# Designing a nanobody against a Chloroflexota retroviral aspartyl protease

The target is a retroviral aspartyl protease from Chloroflexota, possibly a single domain of it.

Target sequence: MTTRSDRIAARRAYGGVLVVNAVLNGIFRVELLVDTAAAITSITPRTAERLGIEVRHPLRHDRVATAHSRRLVLVPVVKLDSIAVGPFQVEGLEVQIIEFPSQLRIHGSLGINFLARFRPTFEFDTATLILRPLPG

Starting nanobody, numbered sequentially along the chain: QVQLVESGGGLVQPGGSLRLSCAASGSIASMLAVGWYRQAPGEQRESVASMNSKGKTYYADSVKGRFTISRDNAKNTVALQMNSLKPEDTAVYYCHALLRRGNDFVEYWGQGTQVTVSS

A model of the two together, with the target as the first chain:
Amino acid sequence: MTTRSDRIAARRAYGGVLVVNAVLNGIFRVELLVDTAAAITSITPRTAERLGIEVRHPLRHDRVATAHSRRLVLVPVVKLDSIAVGPFQVEGLEVQIIEFPSQLRIHGSLGINFLARFRPTFEFDTATLILRPLPG
Amino acid sequence: QVQLVESGGGLVQPGGSLRLSCAASGSIASMLAVGWYRQAPGEQRESVASMNSKGKTYYADSVKGRFTISRDNAKNTVALQMNSLKPEDTAVYYCHALLRRGNDFVEYWGQGTQVTVSS
Repeated sequence: MTTRSDRIAARRAYGGVLVVNAVLNGIFRVELLVDTAAAITSITPRTAERLGIEVRHPLRHDRVATAHSRRLVLVPVVKLDSIAVGPFQVEGLEVQIIEFPSQLRIHGSLGINFLARFRPTFEFDTATLILRPLPG
Repeated sequence: QVQLVESGGGLVQPGGSLRLSCAASGSIASMLAVGWYRQAPGEQRESVASMNSKGKTYYADSVKGRFTISRDNAKNTVALQMNSLKPEDTAVYYCHALLRRGNDFVEYWGQGTQVTVSS
């Protein structure tokens, strides 16, 4: 467990959650809150606009509870060409388009549909996400 | 460290064309993305055109159909062909590169080249 290739530098924000850099579609660097409570990775509407993603024709809508809403809301689901976190890349990942409070200053959240491809370890004291690939 | 140097800016009439070029000190073939951003006075810097390592391109809606990004890996340059220029395209244009460094991502910017579209 001393390899540096699976250690992803993060920052601790917003009461101690981890925020990591990601690259979307090989083009745009964004900051994503690491969120094991989110089944699906999400990006903000502004981030989708930067990517040129057509949200008027989504794959589907999901009903979700958001951090700033007490009721379920419908959000579009789209597909990214790719998402990279550290040395790891996932193609064709589904993402929800979700508005976040501006105080969070993030571009979205990294959810279970990405994280569960790995054995994630969270080192909060060193602000590090460790992503070991699943065995075989 | 990567250095990016833009050229090709200038004054042009509406409807005219310019070609911007960016010379990179590091290999652009190894970059995750290369592209062009612009900033007008009093505005935020915005993405204009970008190309990822697989050659897929992204354009701002305001320039689609008029601007074309290209790269030449052998000459280590990135170009932006700008046709049908409008006064609204007046800005400083910046070359941009996105690289992986270790397990992190870093961005490099050129110094910028002025494009002015006026009659």

The structures and effects described here come from computation, not measurement, and may not reflect real binding.

## CDR2 and the middle of CDR3

The first substitution, Y58K in CDR2, is predicted to weaken binding greatly. In the starting design, our baseline for now, Y58 hydrogen-bonds to the target's N25 and D81 and rests on its I27. With lysine, no reliable binding pose emerges. A flexible, charged chain is probably a poor stand-in for the flat ring, even with an aspartate nearby.

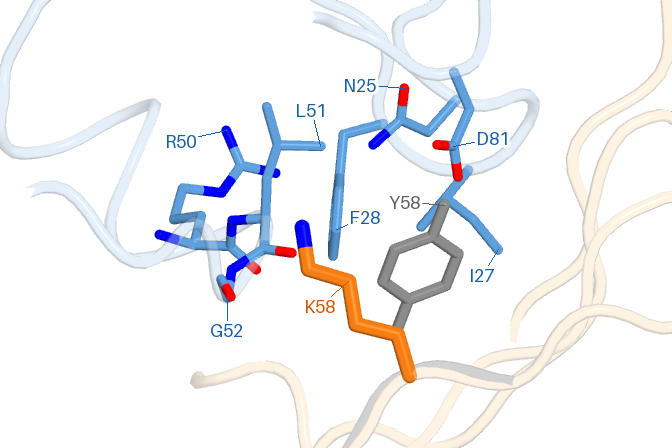
Y58K overlaid on the baseline pose near target N25, I27 and D81, with the old side chain gray, the new one orange and target residues blue. In every panel, a dashed line is a polar contact in that particular model; the discussion ignores those that don't recur across predictions.

Judged against the baseline, the design with S50V and F105M has a far looser modelled hold. S50 in CDR2 lies against target I27, while F105 in CDR3 spans the target's N21, A22, V23, R29, A84 and G86. The model cannot place the variant with confidence. I suspect the loss of the broad ring, but valine could also be responsible.

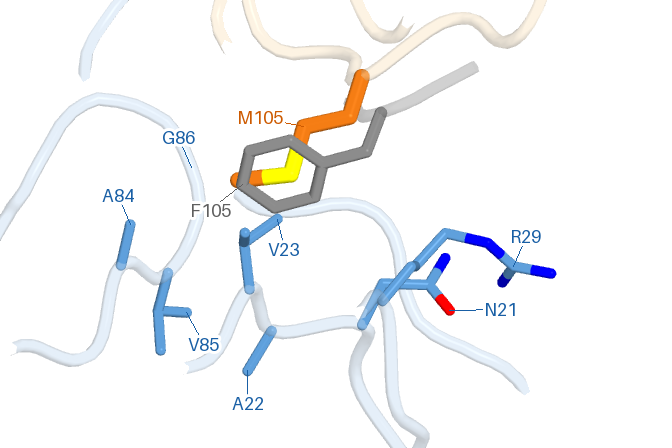
F105M among target N21, V23, R29 and A84.

Following N103K, the nanobody is expected to bind much less tightly. N103 hydrogen-bonds to the backbone of target R4, S5 and R7, where a helix gives way to a strand, and packs against S5, R7 and P87. Lysine trades all this for a salt bridge and packing with target D6. A short amide that both donates and accepts hydrogen bonds seems to suit this backbone better.

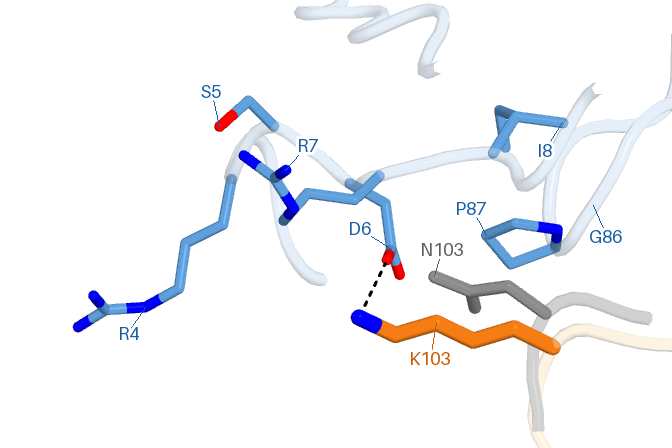
N103K beside target R4, S5, D6 and R7.

Next door, D104G weakens predicted binding. The aspartate hydrogen-bonds to target N21, whereas glycine makes no lasting contact. Glycine may also loosen the loop between N103 and F105. The starting design remains the baseline.

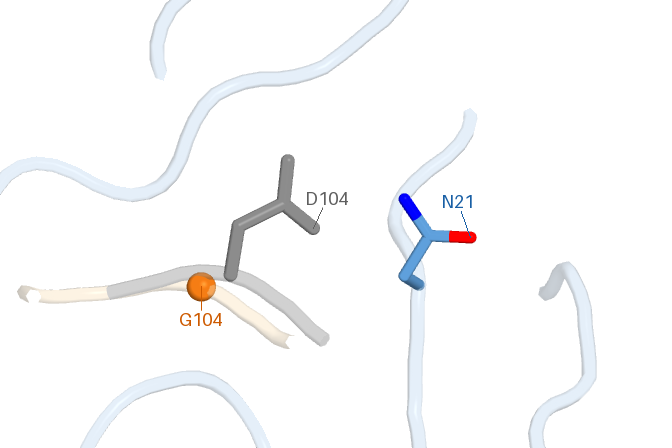
D104G next to target N21.

## The target's G86–P87 loop and the strand at I27

With S30G and R100L, the computed hold is firmer, and this design becomes the baseline. Position 30 in CDR1 has no persistent target contact as either residue. In CDR3, R100 hydrogen-bonds to the backbone of target G86 and leans on P87; leucine gives up the bond and packs against both. A compact nonpolar side chain plausibly suits this uncharged loop, though this design cannot separate the two substitutions.

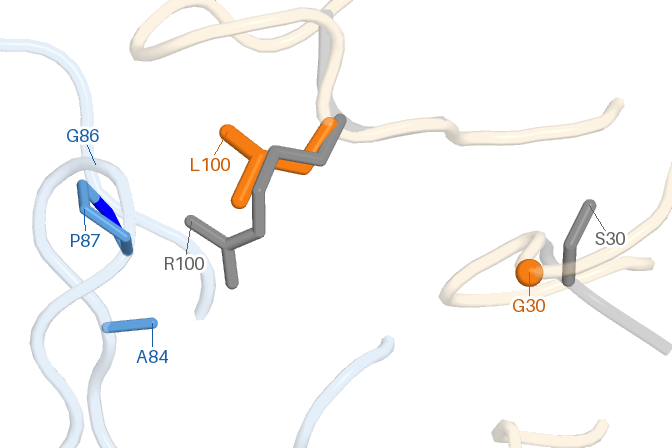
R100L and S30G, with target A84, G86 and P87.

Following K54R and L100I, the nanobody should bind far less tightly, according to the model, which finds no convincing pose. In the baseline, K54 forms a salt bridge with target E91 and L100 covers the G86–P87 loop. Both substitutions preserve the general chemistry, so shape may matter at one or both sites: arginine has a bulkier tip, and isoleucine branches closer to the backbone.

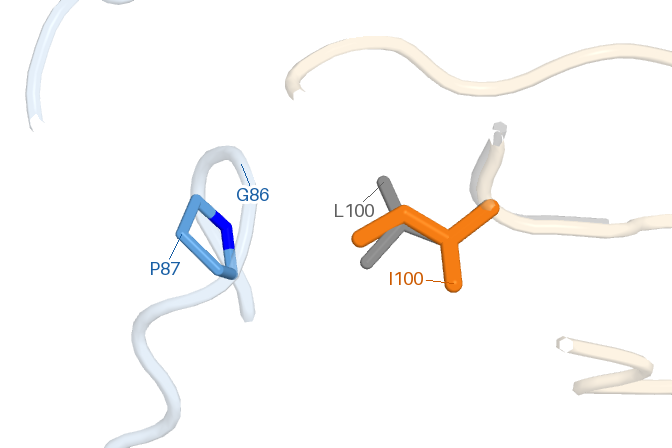
L100I beside target G86 and P87.

S50W with F105E sharply weakens predicted binding and leaves the pose uncertain. Tryptophan puts a large ring where a small serine meets target I27. Glutamate puts a charge where phenylalanine covers a largely nonpolar patch, including target A22, V23, A84 and V85. Either could be enough.

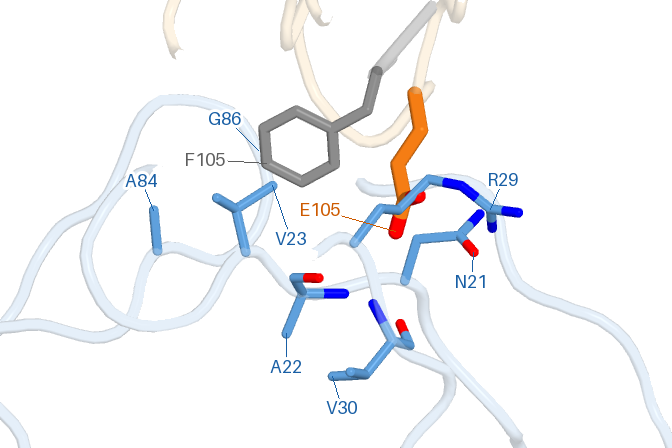
F105E overlaid on the baseline pose near target A22, V23, R29 and A84.

The design carrying Y58T and N103Y has a much looser modelled grip, with no dependable pose. Threonine removes the ring that, in this baseline, rests on target I27 without its earlier hydrogen bonds. Tyrosine replaces the amide bonded to the backbone of target R4 and R7. Both positions have already resisted lysine, so both losses may contribute.

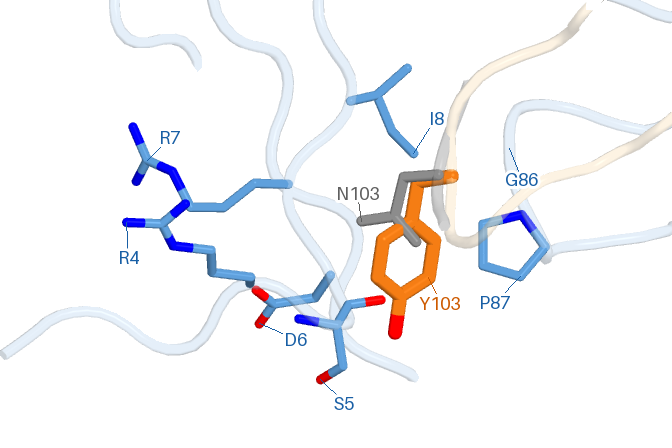
N103Y overlaid on the baseline pose near target R4, S5, R7 and P87.

After S50V and D104M, binding is expected to be far weaker, and the complex cannot be modelled confidently. S50 still sits against target I27, while D104 now only grazes target A9. Valine might crowd the isoleucine, or the aspartate might help shape CDR3. Position 50 has only changed alongside something else, so its role stays unresolved.

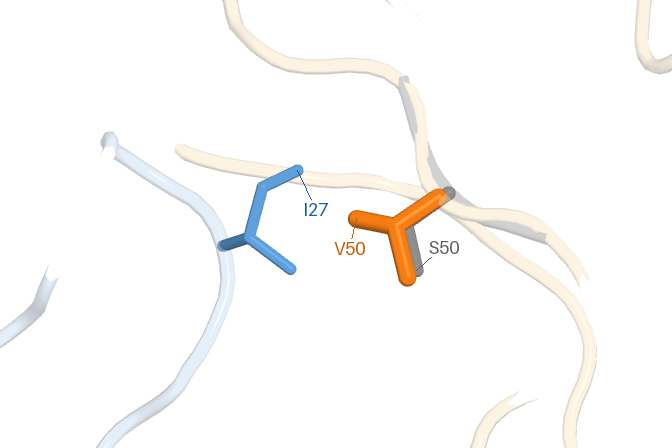
S50V overlaid on the baseline pose at target I27.

## The flanks of CDR3 and the salt bridges

L100R, which restores arginine while keeping G30, greatly weakens predicted binding. Arginine touches target P87 but loses the packing on G86 and does not recover its original hydrogen bond. The nanobody's Y58 regains a bond to target N25, which does not make up for it. This isolates position 100 and suggests that leucine drove the earlier gain, so L100 stays.

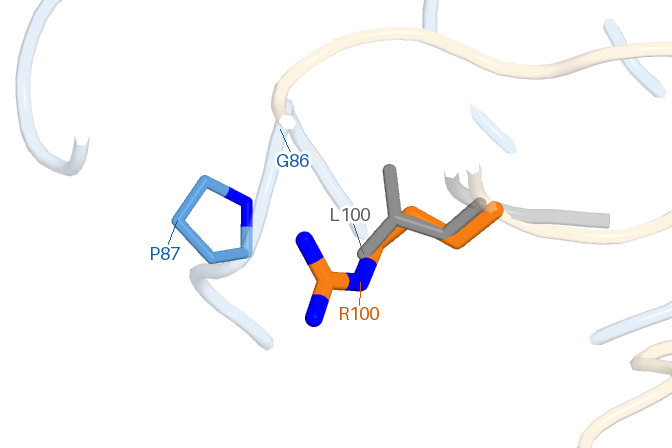
L100R beside target G86 and P87.

Against the baseline, the E107D design has a firmer computed hold, and it is carried forward as the new baseline. Glutamate both packs against target R29 and forms a salt bridge with it. Aspartate, one methylene shorter, keeps only the bridge, and the nanobody's L98 now packs against R29. The shorter acid may let the arginine settle against the leucine without losing its charge partner.

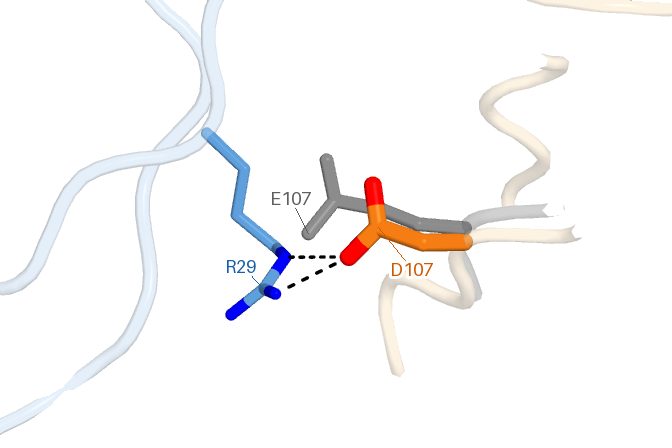
E107D facing target R29.

Following K54G and K56R in CDR2, the nanobody is predicted to bind less tightly. Glycine loses the salt bridge to target E91, while arginine keeps the one K56 makes with target D81. The nanobody's S50 also comes away from target I27. The missing bridge is the likelier cause, though arginine is not tested alone.

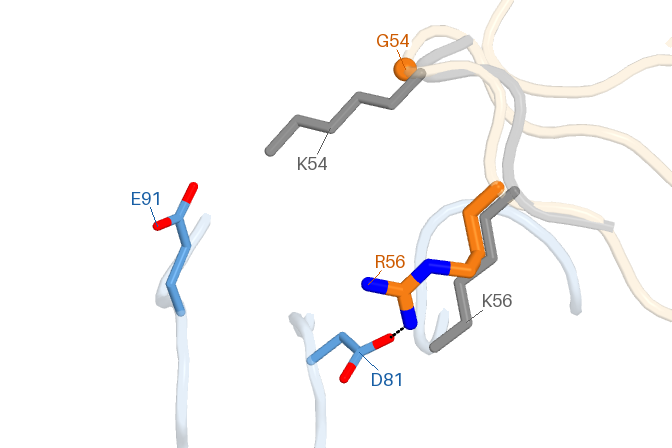
K56R and K54G, with target D81 and E91.

## Packing around the target's V23 and P87

L100K with F105L weakens modelled binding severely, and no trustworthy pose remains. Lysine brings charge back to the target's G86–P87 loop, where arginine fares poorly. Leucine at 105 stays hydrophobic but probably cannot cover the surface that phenylalanine does, from target N21 and V23 across to V85 and G86.

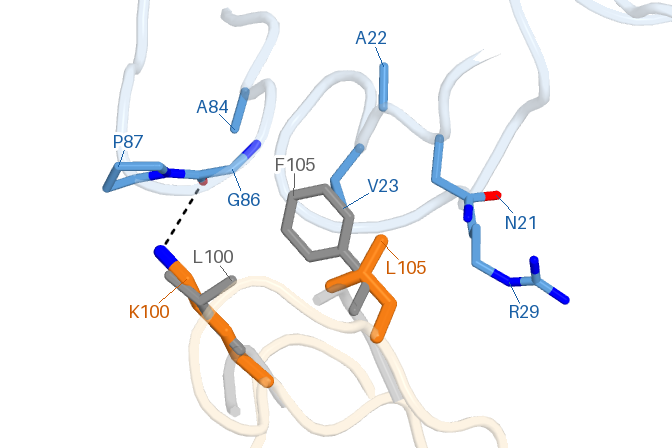
F105L and L100K near target V23, R29, G86 and P87.

With Y58N and L100Y, the predicted hold is much looser and the placement unreliable. In the current baseline Y58 leans on target L51, in a helix, and a small polar asparagine would offer little of that packing. Tyrosine at 100 may be too bulky for the spot leucine occupies on target G86 and P87.

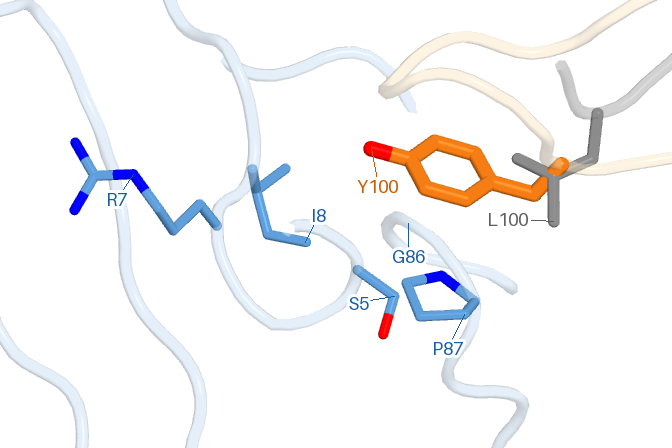
L100Y near target R7, G86 and P87.

Following L32Y and K56F, the nanobody is expected to bind far less tightly, despite new contacts. L32 in CDR1 only brushes target V23 and G26; tyrosine packs against both and hydrogen-bonds to target Q89. Phenylalanine at 56 reaches target I27 but forfeits the salt bridge to D81. Elsewhere, the nanobody's N52 loses its bond to the target's N25 backbone, and F105 lifts off target N21 and A22. The added bulk seems to shift the nanobody away from contacts that matter more.

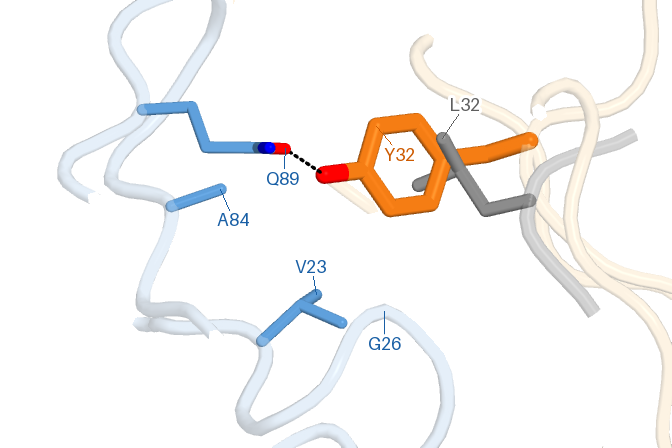
L32Y beside target V23, G26 and Q89.

N103G with D107E greatly weakens predicted binding, leaving no well-defined pose. Glycine removes the side chain nestled against the backbone of target R4, S5 and R7, and glutamate undoes the favorable shortening opposite target R29. Since E107 is compatible with a pose in earlier designs, losing the asparagine is probably the larger blow.

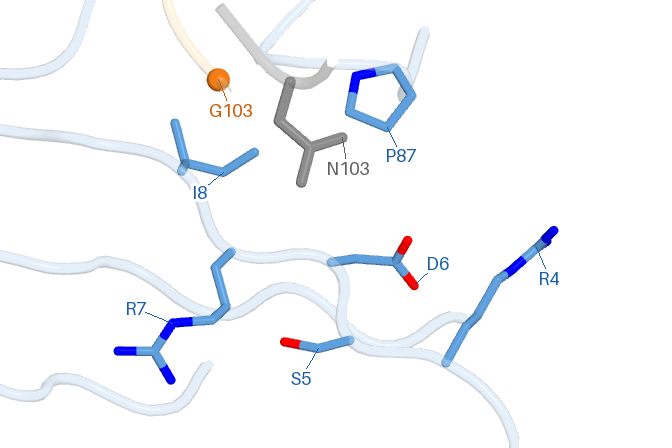
N103G near target R4, S5, R7 and P87.

The L98F design has a far looser computed hold than the baseline. L98 fits against target V23 and R29, both also touched by the nanobody's F105. With phenylalanine the model finds no secure placement, perhaps because there is no room for a second ring.

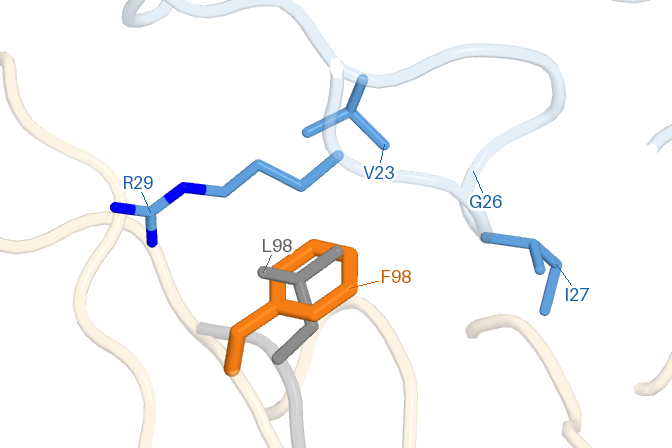
L98F beside target V23 and R29.

## The interface as a whole

The best design carries S30G, R100L and E107D. It is predicted to bind far more tightly than the starting nanobody, with a confidently modelled interface.

Final sequence: QVQLVESGGGLVQPGGSLRLSCAASGSIAGMLAVGWYRQAPGEQRESVASMNSKGKTYYADSVKGRFTISRDNAKNTVALQMNSLKPEDTAVYYCHALLLRGNDFVDYWGQGTQVTVSS

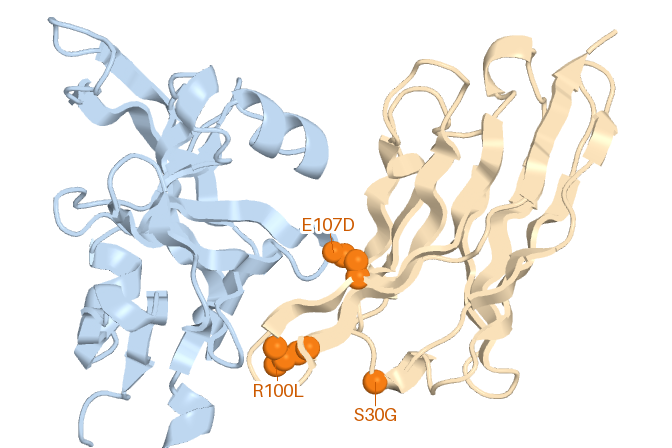
The final complex, with the target pale blue, the nanobody pale orange and the side chains that differ from the start as orange spheres.

The predictions favor a closely fitted CDR3. They prefer leucine at 98 against the target's V23 and R29, leucine at 100 on its G86–P87 loop, asparagine at 103 against its N-terminal backbone, and aspartate at 107 opposite its R29. Aspartate also does better than glycine at 104. F105 makes the broadest contact and looks worth keeping, although it is only ever replaced in paired substitutions.

In CDR2, the models favor retaining tyrosine at 58 and, more tentatively, a small residue at 50 against target I27, N52 on the target's N25 backbone, and lysines at 54 and 56 facing target E91 and D81. They argue against positive charge at 58, 100 or 103, an aromatic ring at 98, and added bulk that gains contacts at the expense of established ones.